The target is a NIPSNAP family protein from Micrococcales.

Target sequence: MTFELRTYRSTPGRIDSLLARFRDHTDAIFATHGMVSLGYWVSDSDADTLIYVLRHDGDPALNWAAFQADPAWQAAKATSIEGGEIVADIQSIMMSPTDFSRAM

Starting nanobody, numbered sequentially rather than by an antibody scheme: QVQLVESGGGLVQAGGSLRLSCAASERTDLIDFMGWFRQAPGKEREFVAAIMRPSGRTDYADSVKGRFTISRDNNKNTISLQMNSLKPEDTAVYYCAAGDFNSILNDEAYYVHWGQGTQVTVSS

Folding the sequences together gives this model.
Amino acid sequence: MTFELRTYRSTPGRIDSLLARFRDHTDAIFATHGMVSLGYWVSDSDADTLIYVLRHDGDPALNWAAFQADPAWQAAKATSIEGGEIVADIQSIMMSPTDFSRAM
Amino acid sequence: QVQLVESGGGLVQAGGSLRLSCAASERTDLIDFMGWFRQAPGKEREFVAAIMRPSGRTDYADSVKGRFTISRDNNKNTISLQMNSLKPEDTAVYYCAAGDFNSILNDEAYYVHWGQGTQVTVSS
Repeated sequence: MTFELRTYRSTPGRIDSLLARFRDHTDAIFATHGMVSLGYWVSDSDADTLIYVLRHDGDPALNWAAFQADPAWQAAKATSIEGGEIVADIQSIMMSPTDFSRAM
Repeated sequence: QVQLVESGGGLVQAGGSLRLSCAASERTDLIDFMGWFRQAPGKEREFVAAIMRPSGRTDYADSVKGRFTISRDNNKNTISLQMNSLKPEDTAVYYCAAGDFNSILNDEAYYVHWGQGTQVTVSS
């Protein structure tokens, strides 16, 4: 299992749209592609920053490719950006667990 | 289906310049980042440069830093690669590639749309 820390900066003023896409679409679609979310947080110091952690069951690059090709995701993304882009930037860090982590 | 079409390849003398372009069409809402990879005969395909379309954040392979510049035109869904101070070792087929929803710009495994490639040949 591989873990991935993801940091999204929303376009200014669009964090609620970004959160809605995750809540209503993205999280469920992740689960169909071996990508299990462990939590979603908004930064207390920057309300336009969403942070989440994924556990990948399998190869992360293959999981992301399948996710990107999923028609349900493609429709959700297209709808979410009809009023303009909602994500300005994305950063990712791939992570391995230590032996003292709580069960995940 | 996302479509990517490269242009601008050709033959150039060492020390010269070329400008590659890649136009994206059809479902361009599915593209967050675009970039260039290259493959020389008998070698593995390697990362050259990429740009995150919303922020403009870029990444470059060490071998091309200072010589190559990637830029975008979001109104036309086009990226360009300005290649200056070309060397014979830059000879390769250059591929435009694009992906969605990822910030790991230098790993080809995250690119799901690919162009057919354009040949760049740098003679001595």

All structures and binding effects described here are computed predictions, not experimental measurements.

The first variant changes the binder's Arg27 to Glu in CDR1, where the arginine hydrogen bonds to the backbone of the target's Gln74. Judged against the starting baseline, its predicted hold on the target is looser. Glu27 finds no lasting partner, and neighbouring contacts with the target's Lys77 rearrange. A carboxylate cannot donate a hydrogen bond to a backbone carbonyl, which may explain the loss. Arg27 stays.

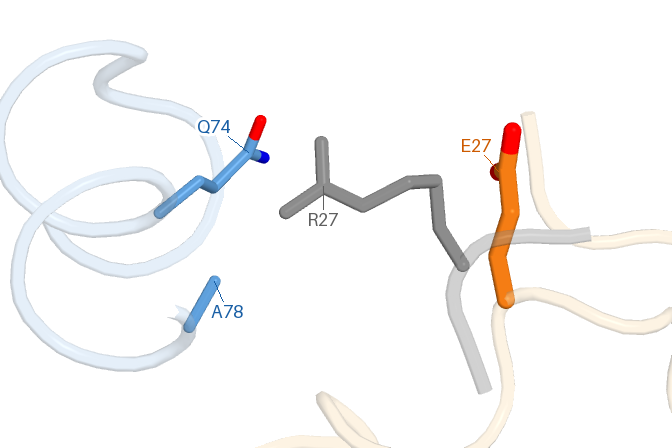
Arg27 to Glu near the target's Gln74 and Ala78, with the old side chain in gray, the new one in orange and target residues in blue. Each close-up shows one of several predicted models, with close polar atoms joined by dashes; the description keeps to bonds found in a majority of the models.

In CDR2, the edit Met52 to His replaces a side chain lying against the target's strand residues Asp89 and Ile90. As far as binding goes, it is predicted to be neutral. Histidine keeps the Asp89 contact and lets go of Ile90, so that hydrophobic contact seems to matter little. The baseline keeps Met52.

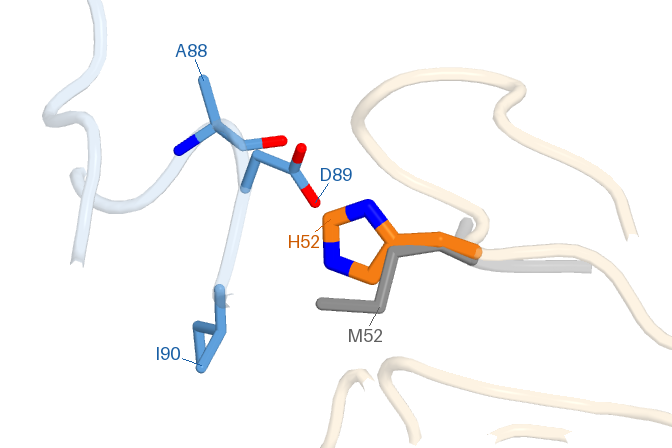
Met52 to His beside the target's Ala88, Asp89 and Ile90.

Asp100 in CDR3 forms a salt bridge with the target's Lys77 and hydrogen bonds to Trp73 and, through its backbone, to Gln68. Under Asp100 to Leu, predicted affinity goes down. The variant cannot be placed reliably on the target, so its contacts are unknown. Leucine offers neither a charge nor side-chain hydrogen bonds, a plausible handicap at this polar spot. The edit is dropped.

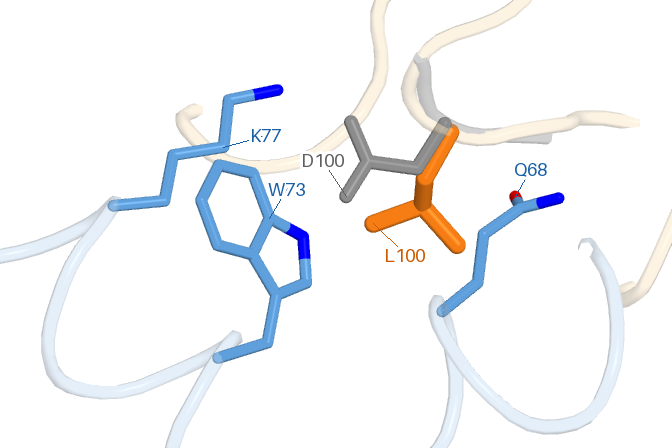
Asp100 to Leu with the target's Gln68, Trp73 and Lys77.

The edit Asn102 to Gly removes a CDR3 side chain that only grazes the target's Arg6 and Ile90. Compared with the baseline, this variant is predicted to hold the target more firmly. Glycine merely brushes Arg6, so the contacts do not explain the gain. Shedding an amide with no good partner may help. Gly102 enters the baseline.

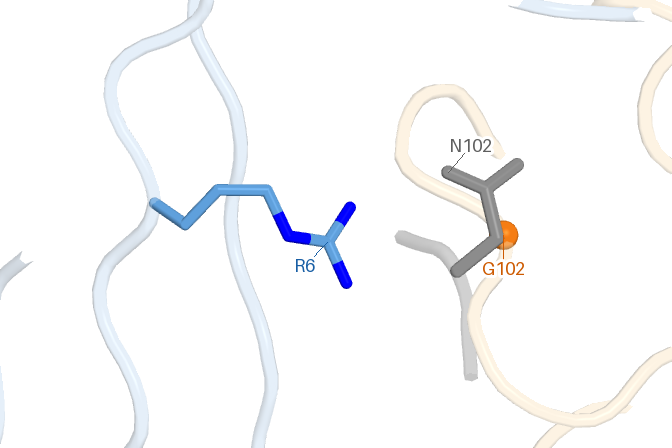
Asn102 to Gly near the target's Arg6.

Asp100 to Asn keeps the shape of the residue that pairs with the target's Lys77 and contacts Gln68 and Trp73, but removes its charge. For predicted binding, the edit is strongly detrimental. Asparagine retains the Gln68 and Trp73 hydrogen bonds but loses the salt bridge, and the binder's Pro54 slips off the target's Glu85. Together with the leucine result, this points to the negative charge as what matters at position 100. Asp100 remains.

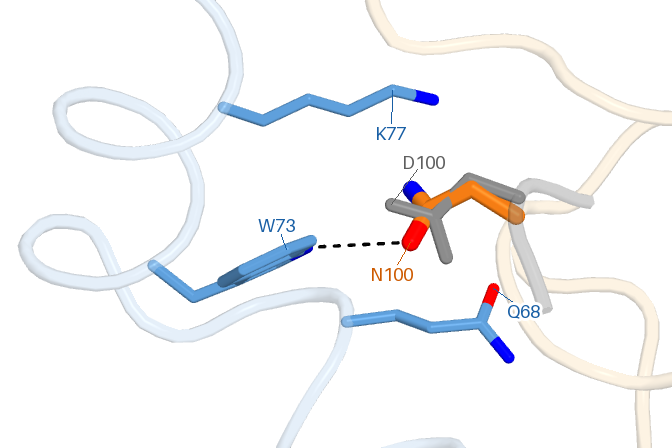
Asp100 to Asn with the target's Gln68, Trp73 and Lys77.

The binder's Phe101 sits in a largely aromatic pocket formed by the target's Tyr8, Trp64, Phe67, Trp73 and Ile90, with its backbone hydrogen bonded to Arg6. With Phe101 to Met, computed affinity goes up. Methionine keeps the Arg6 bond and the aromatic neighbours, though not Ile90, and the binder's Arg27 loses its bond to the target's Gln74. Since no contacts are added, the pocket may simply accommodate a slimmer hydrophobic group more easily than a ring. Met101 is carried forward.

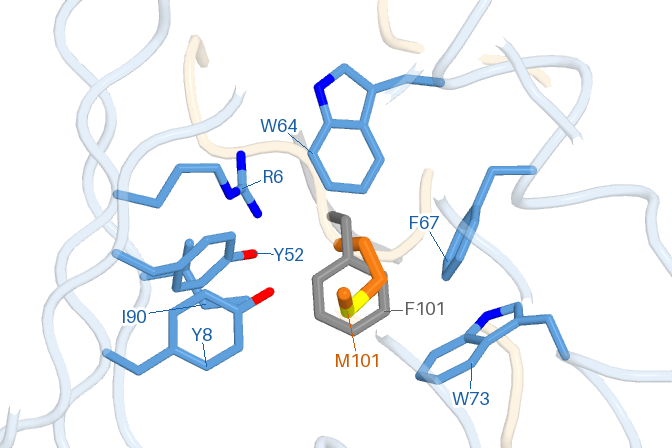
Phe101 to Met among the target's Arg6, Tyr8, Tyr52, Trp64, Phe67, Trp73 and Ile90.

Ser103 to Leu alters a CDR3 residue that rests on the target's Ile90 and Gln91 and hydrogen bonds to the backbone of Ser92. Against the baseline, the modelled hold is neither firmer nor looser. Leucine lies against Ile90 and Ser92 without the hydrogen bond, so nonpolar contact may roughly repay the lost polar one. The baseline keeps Ser103.

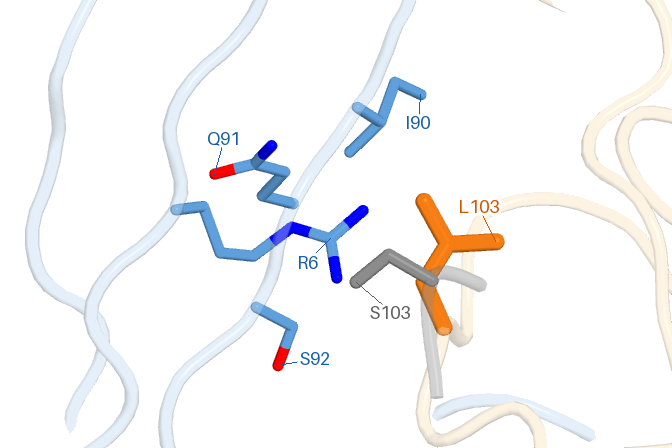
Ser103 to Leu near the target's Arg6, Ile90, Gln91 and Ser92.

Back in CDR1, Asp29 to Ser changes a residue whose backbone hydrogen bonds to the target's Lys77. Where binding is concerned, the edit is predicted to be detrimental. Serine keeps that bond and adds contact with the target's Ile81, while the binder's Met101 picks up the target's Phe30. These contacts do not account for the decline. The edit is not kept.

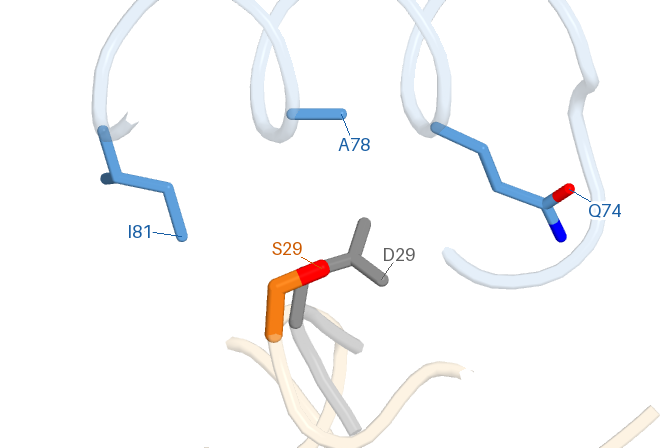
Asp29 to Ser near the target's Gln74, Ala78 and Ile81.

The binder's neighbouring Leu30 leans on Gln74 in a target helix. Under Leu30 to Gly, expected affinity falls sharply. Glycine makes a backbone hydrogen bond to the target's Lys77 but has no side chain to cover Gln74. The lost packing, perhaps with a floppier CDR1, is the likely cost. Leu30 stays.

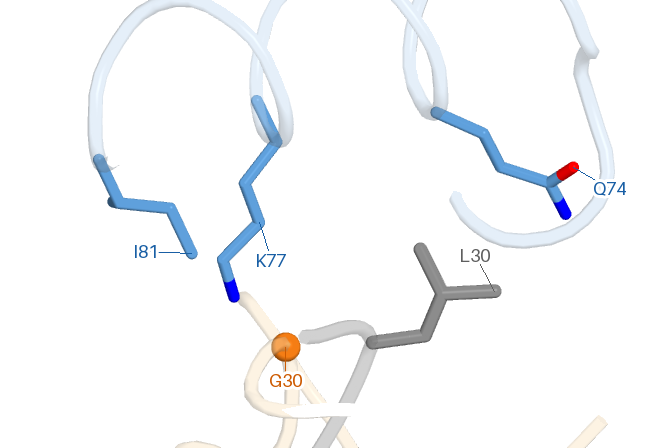
Leu30 to Gly with the target's Gln74, Lys77 and Ile81.

Pro54 to Val changes a CDR2 residue in contact with the target's Ala88. Set against the baseline, the variant's predicted hold is firmer. Valine touches both Ala88 and the target's loop residue Glu85, and the binder's Gly102 gains a backbone hydrogen bond to the target's Arg6. A branched side chain and a less constrained backbone may let CDR2 sit closer. Val54 joins the baseline.

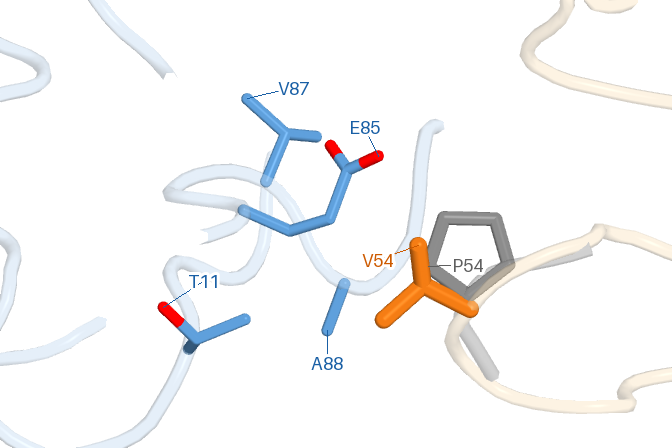
Pro54 to Val near the target's Thr11, Glu85, Val87 and Ala88.

Gly102 to Met restores a side chain to a binder position that now meets the target only through its backbone bond to Arg6. In terms of modelled binding, the edit is neutral. Methionine keeps the bond and reaches the target's Ile90 and Gln91. There is evidently room here, so the earlier gain from glycine probably does not come from small size alone. Gly102 is retained.

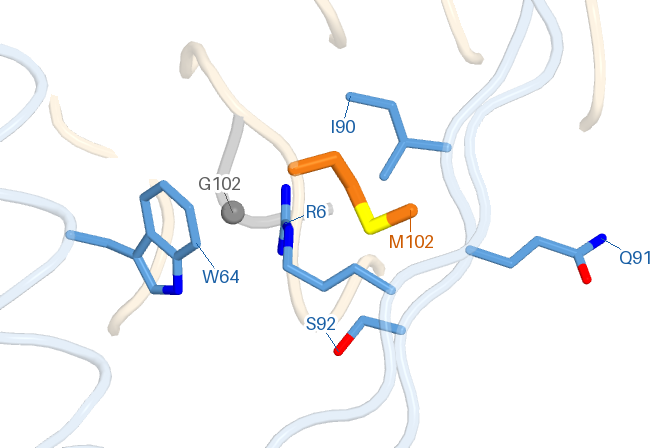
Gly102 to Met among the target's Arg6, Trp64, Ile90, Gln91 and Ser92.

Val112 in CDR3 rests against Ala65 and Gln68 on a target helix. With Val112 to Thr, predicted affinity holds steady. Threonine only skims Gln68. Meanwhile the binder's Met101 gains contacts with the target's Gln68 and Ile90, and Asp100 loses its hydrogen bond to the target's Trp73. Either these shifts cancel or the valine contributes little. The baseline is unchanged.

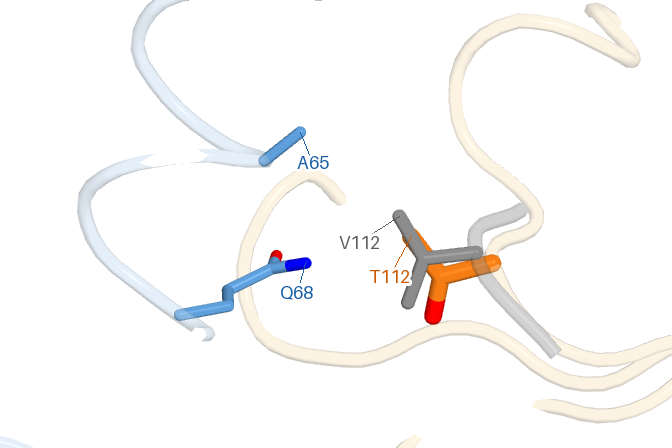
Val112 to Thr beside the target's Ala65 and Gln68.

The edit Tyr110 to Leu removes a CDR3 ring that spans the target's Pro60, Ala61 and Trp64. Relative to the baseline, the computed hold is looser. Leucine keeps Trp64 and makes a backbone hydrogen bond to Gln68, but leaves Pro60 and Ala61. The binder's Gly102 and Ile104 also lose their contacts with the target's Arg6 and Met94, respectively. The broad ring probably covers this helix better and helps position the loop. Tyr110 stays.

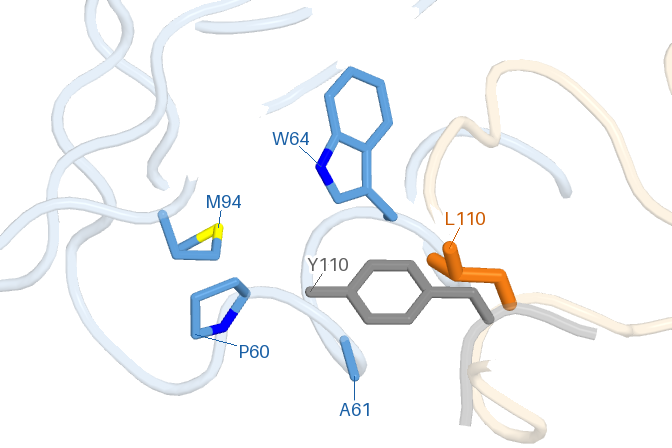
Tyr110 to Leu with the target's Pro60, Ala61, Trp64 and Met94.

Val112 to Ser puts a smaller polar group where the binder meets the target's Ala65 and Gln68. For binding, the edit is expected to be neutral. Like threonine, serine makes only faint contact with Gln68, which suggests that packing at this position is dispensable. Val112 remains in the baseline.

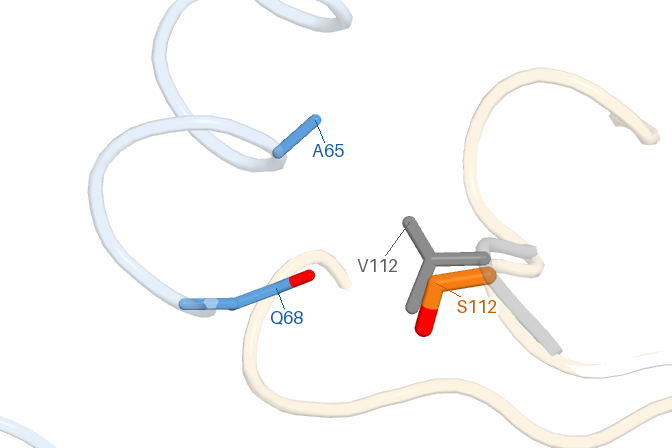
Val112 to Ser beside the target's Ala65 and Gln68.

The binder's Met101 contacts the target's Tyr8, Trp64, Phe67 and Trp73, with a backbone bond to Arg6. Under Met101 to Val, modelled affinity goes up. Valine gives up Tyr8, reaches Ile90 and keeps the other contacts. The backbones of binder residues 101 and 102 now hydrogen bond to the target's Gln68, while Asp100 loses its bond to that residue and Val112 leaves the helix. A compact hydrophobic side chain may let CDR3 settle better, consistent with the trend from phenylalanine through methionine. Val101 is adopted.

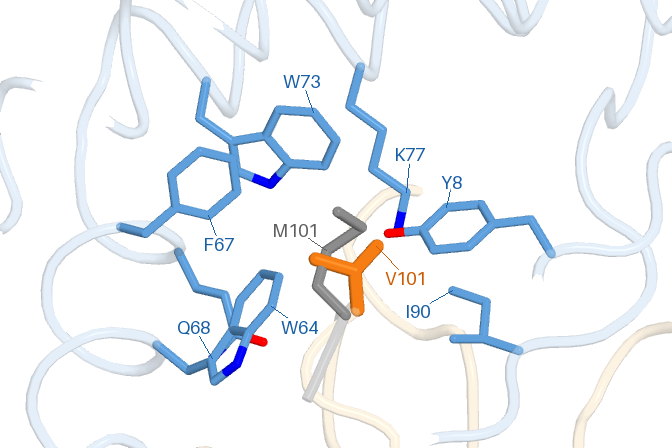
Met101 to Val among the target's Tyr8, Trp64, Phe67, Gln68, Trp73, Lys77 and Ile90.

Another variant combines Asp29 to Phe with Ser103 to Leu. In the baseline, the backbone of Asp29 bonds to the target's Lys77, and Ser103 touches the target's Ile90. Judged against that baseline, the predicted hold is firmer. Phe29 keeps the backbone bond and lies across the target's Gln74 and Ala78, while Leu103 stays on Ile90. The binder's Arg27 gains a hydrogen bond to Gln74, though CDR3 loses contacts with the target's Phe67 and Ser92, and the Gly102 bond to Arg6. The ring may supply helix coverage that aspartate and serine cannot. Leu103 alone was neutral on an earlier baseline, but Phe29 is never tested alone, so the gain belongs to the pair. Both edits are kept.

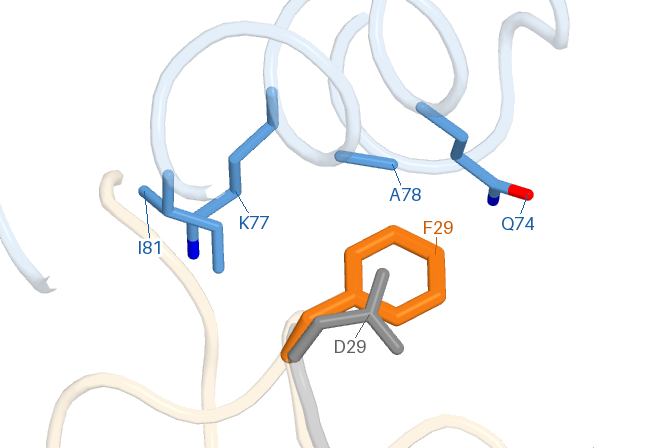
Asp29 to Phe with the target's Gln74, Lys77, Ala78 and Ile81.

This variant is the best overall, carrying Phe29, Val54, Val101, Gly102 and Leu103. It is predicted to bind far better than the starting nanobody, with a confidently modelled interface.

Final sequence: QVQLVESGGGLVQAGGSLRLSCAASERTFLIDFMGWFRQAPGKEREFVAAIMRVSGRTDYADSVKGRFTISRDNNKNTISLQMNSLKPEDTAVYYCAAGDVGLILNDEAYYVHWGQGTQVTVSS

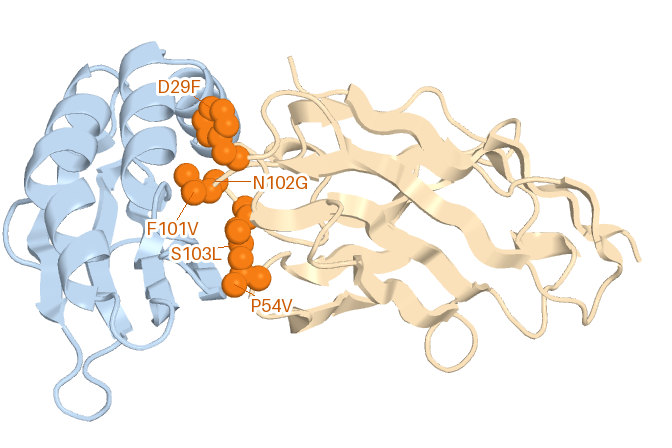
The final complex, with the target in pale blue, the binder in pale orange and side chains that differ from the start as orange spheres.

For this target, the predictions favor a negative charge at binder position 100 to meet the target's Lys77, and a compact hydrophobic residue at 101 against Trp64, Trp73 and Ile90, with backbone hydrogen bonds to Arg6 and Gln68. Near the target's Gln74, they favor Arg27 and Leu30 in CDR1, along with Phe29 when paired with Leu103. They also prefer the binder's Tyr110 by the target's Ala61, and Val54 against Glu85 and Ala88. The binder's Asp32 pairs with the target's Lys77, and Ser55 and Arg57 engage the strand from Ala88 to Ile90, but these positions are untested.

Binder positions 52, 103 and 112 tolerate the substitutions tried, and 102 does as well with methionine as with glycine. The predictions argue most strongly against neutralising Asp100 or stripping the side chain from Leu30, and also disfavor glutamate at 27, serine at 29 and leucine at 110.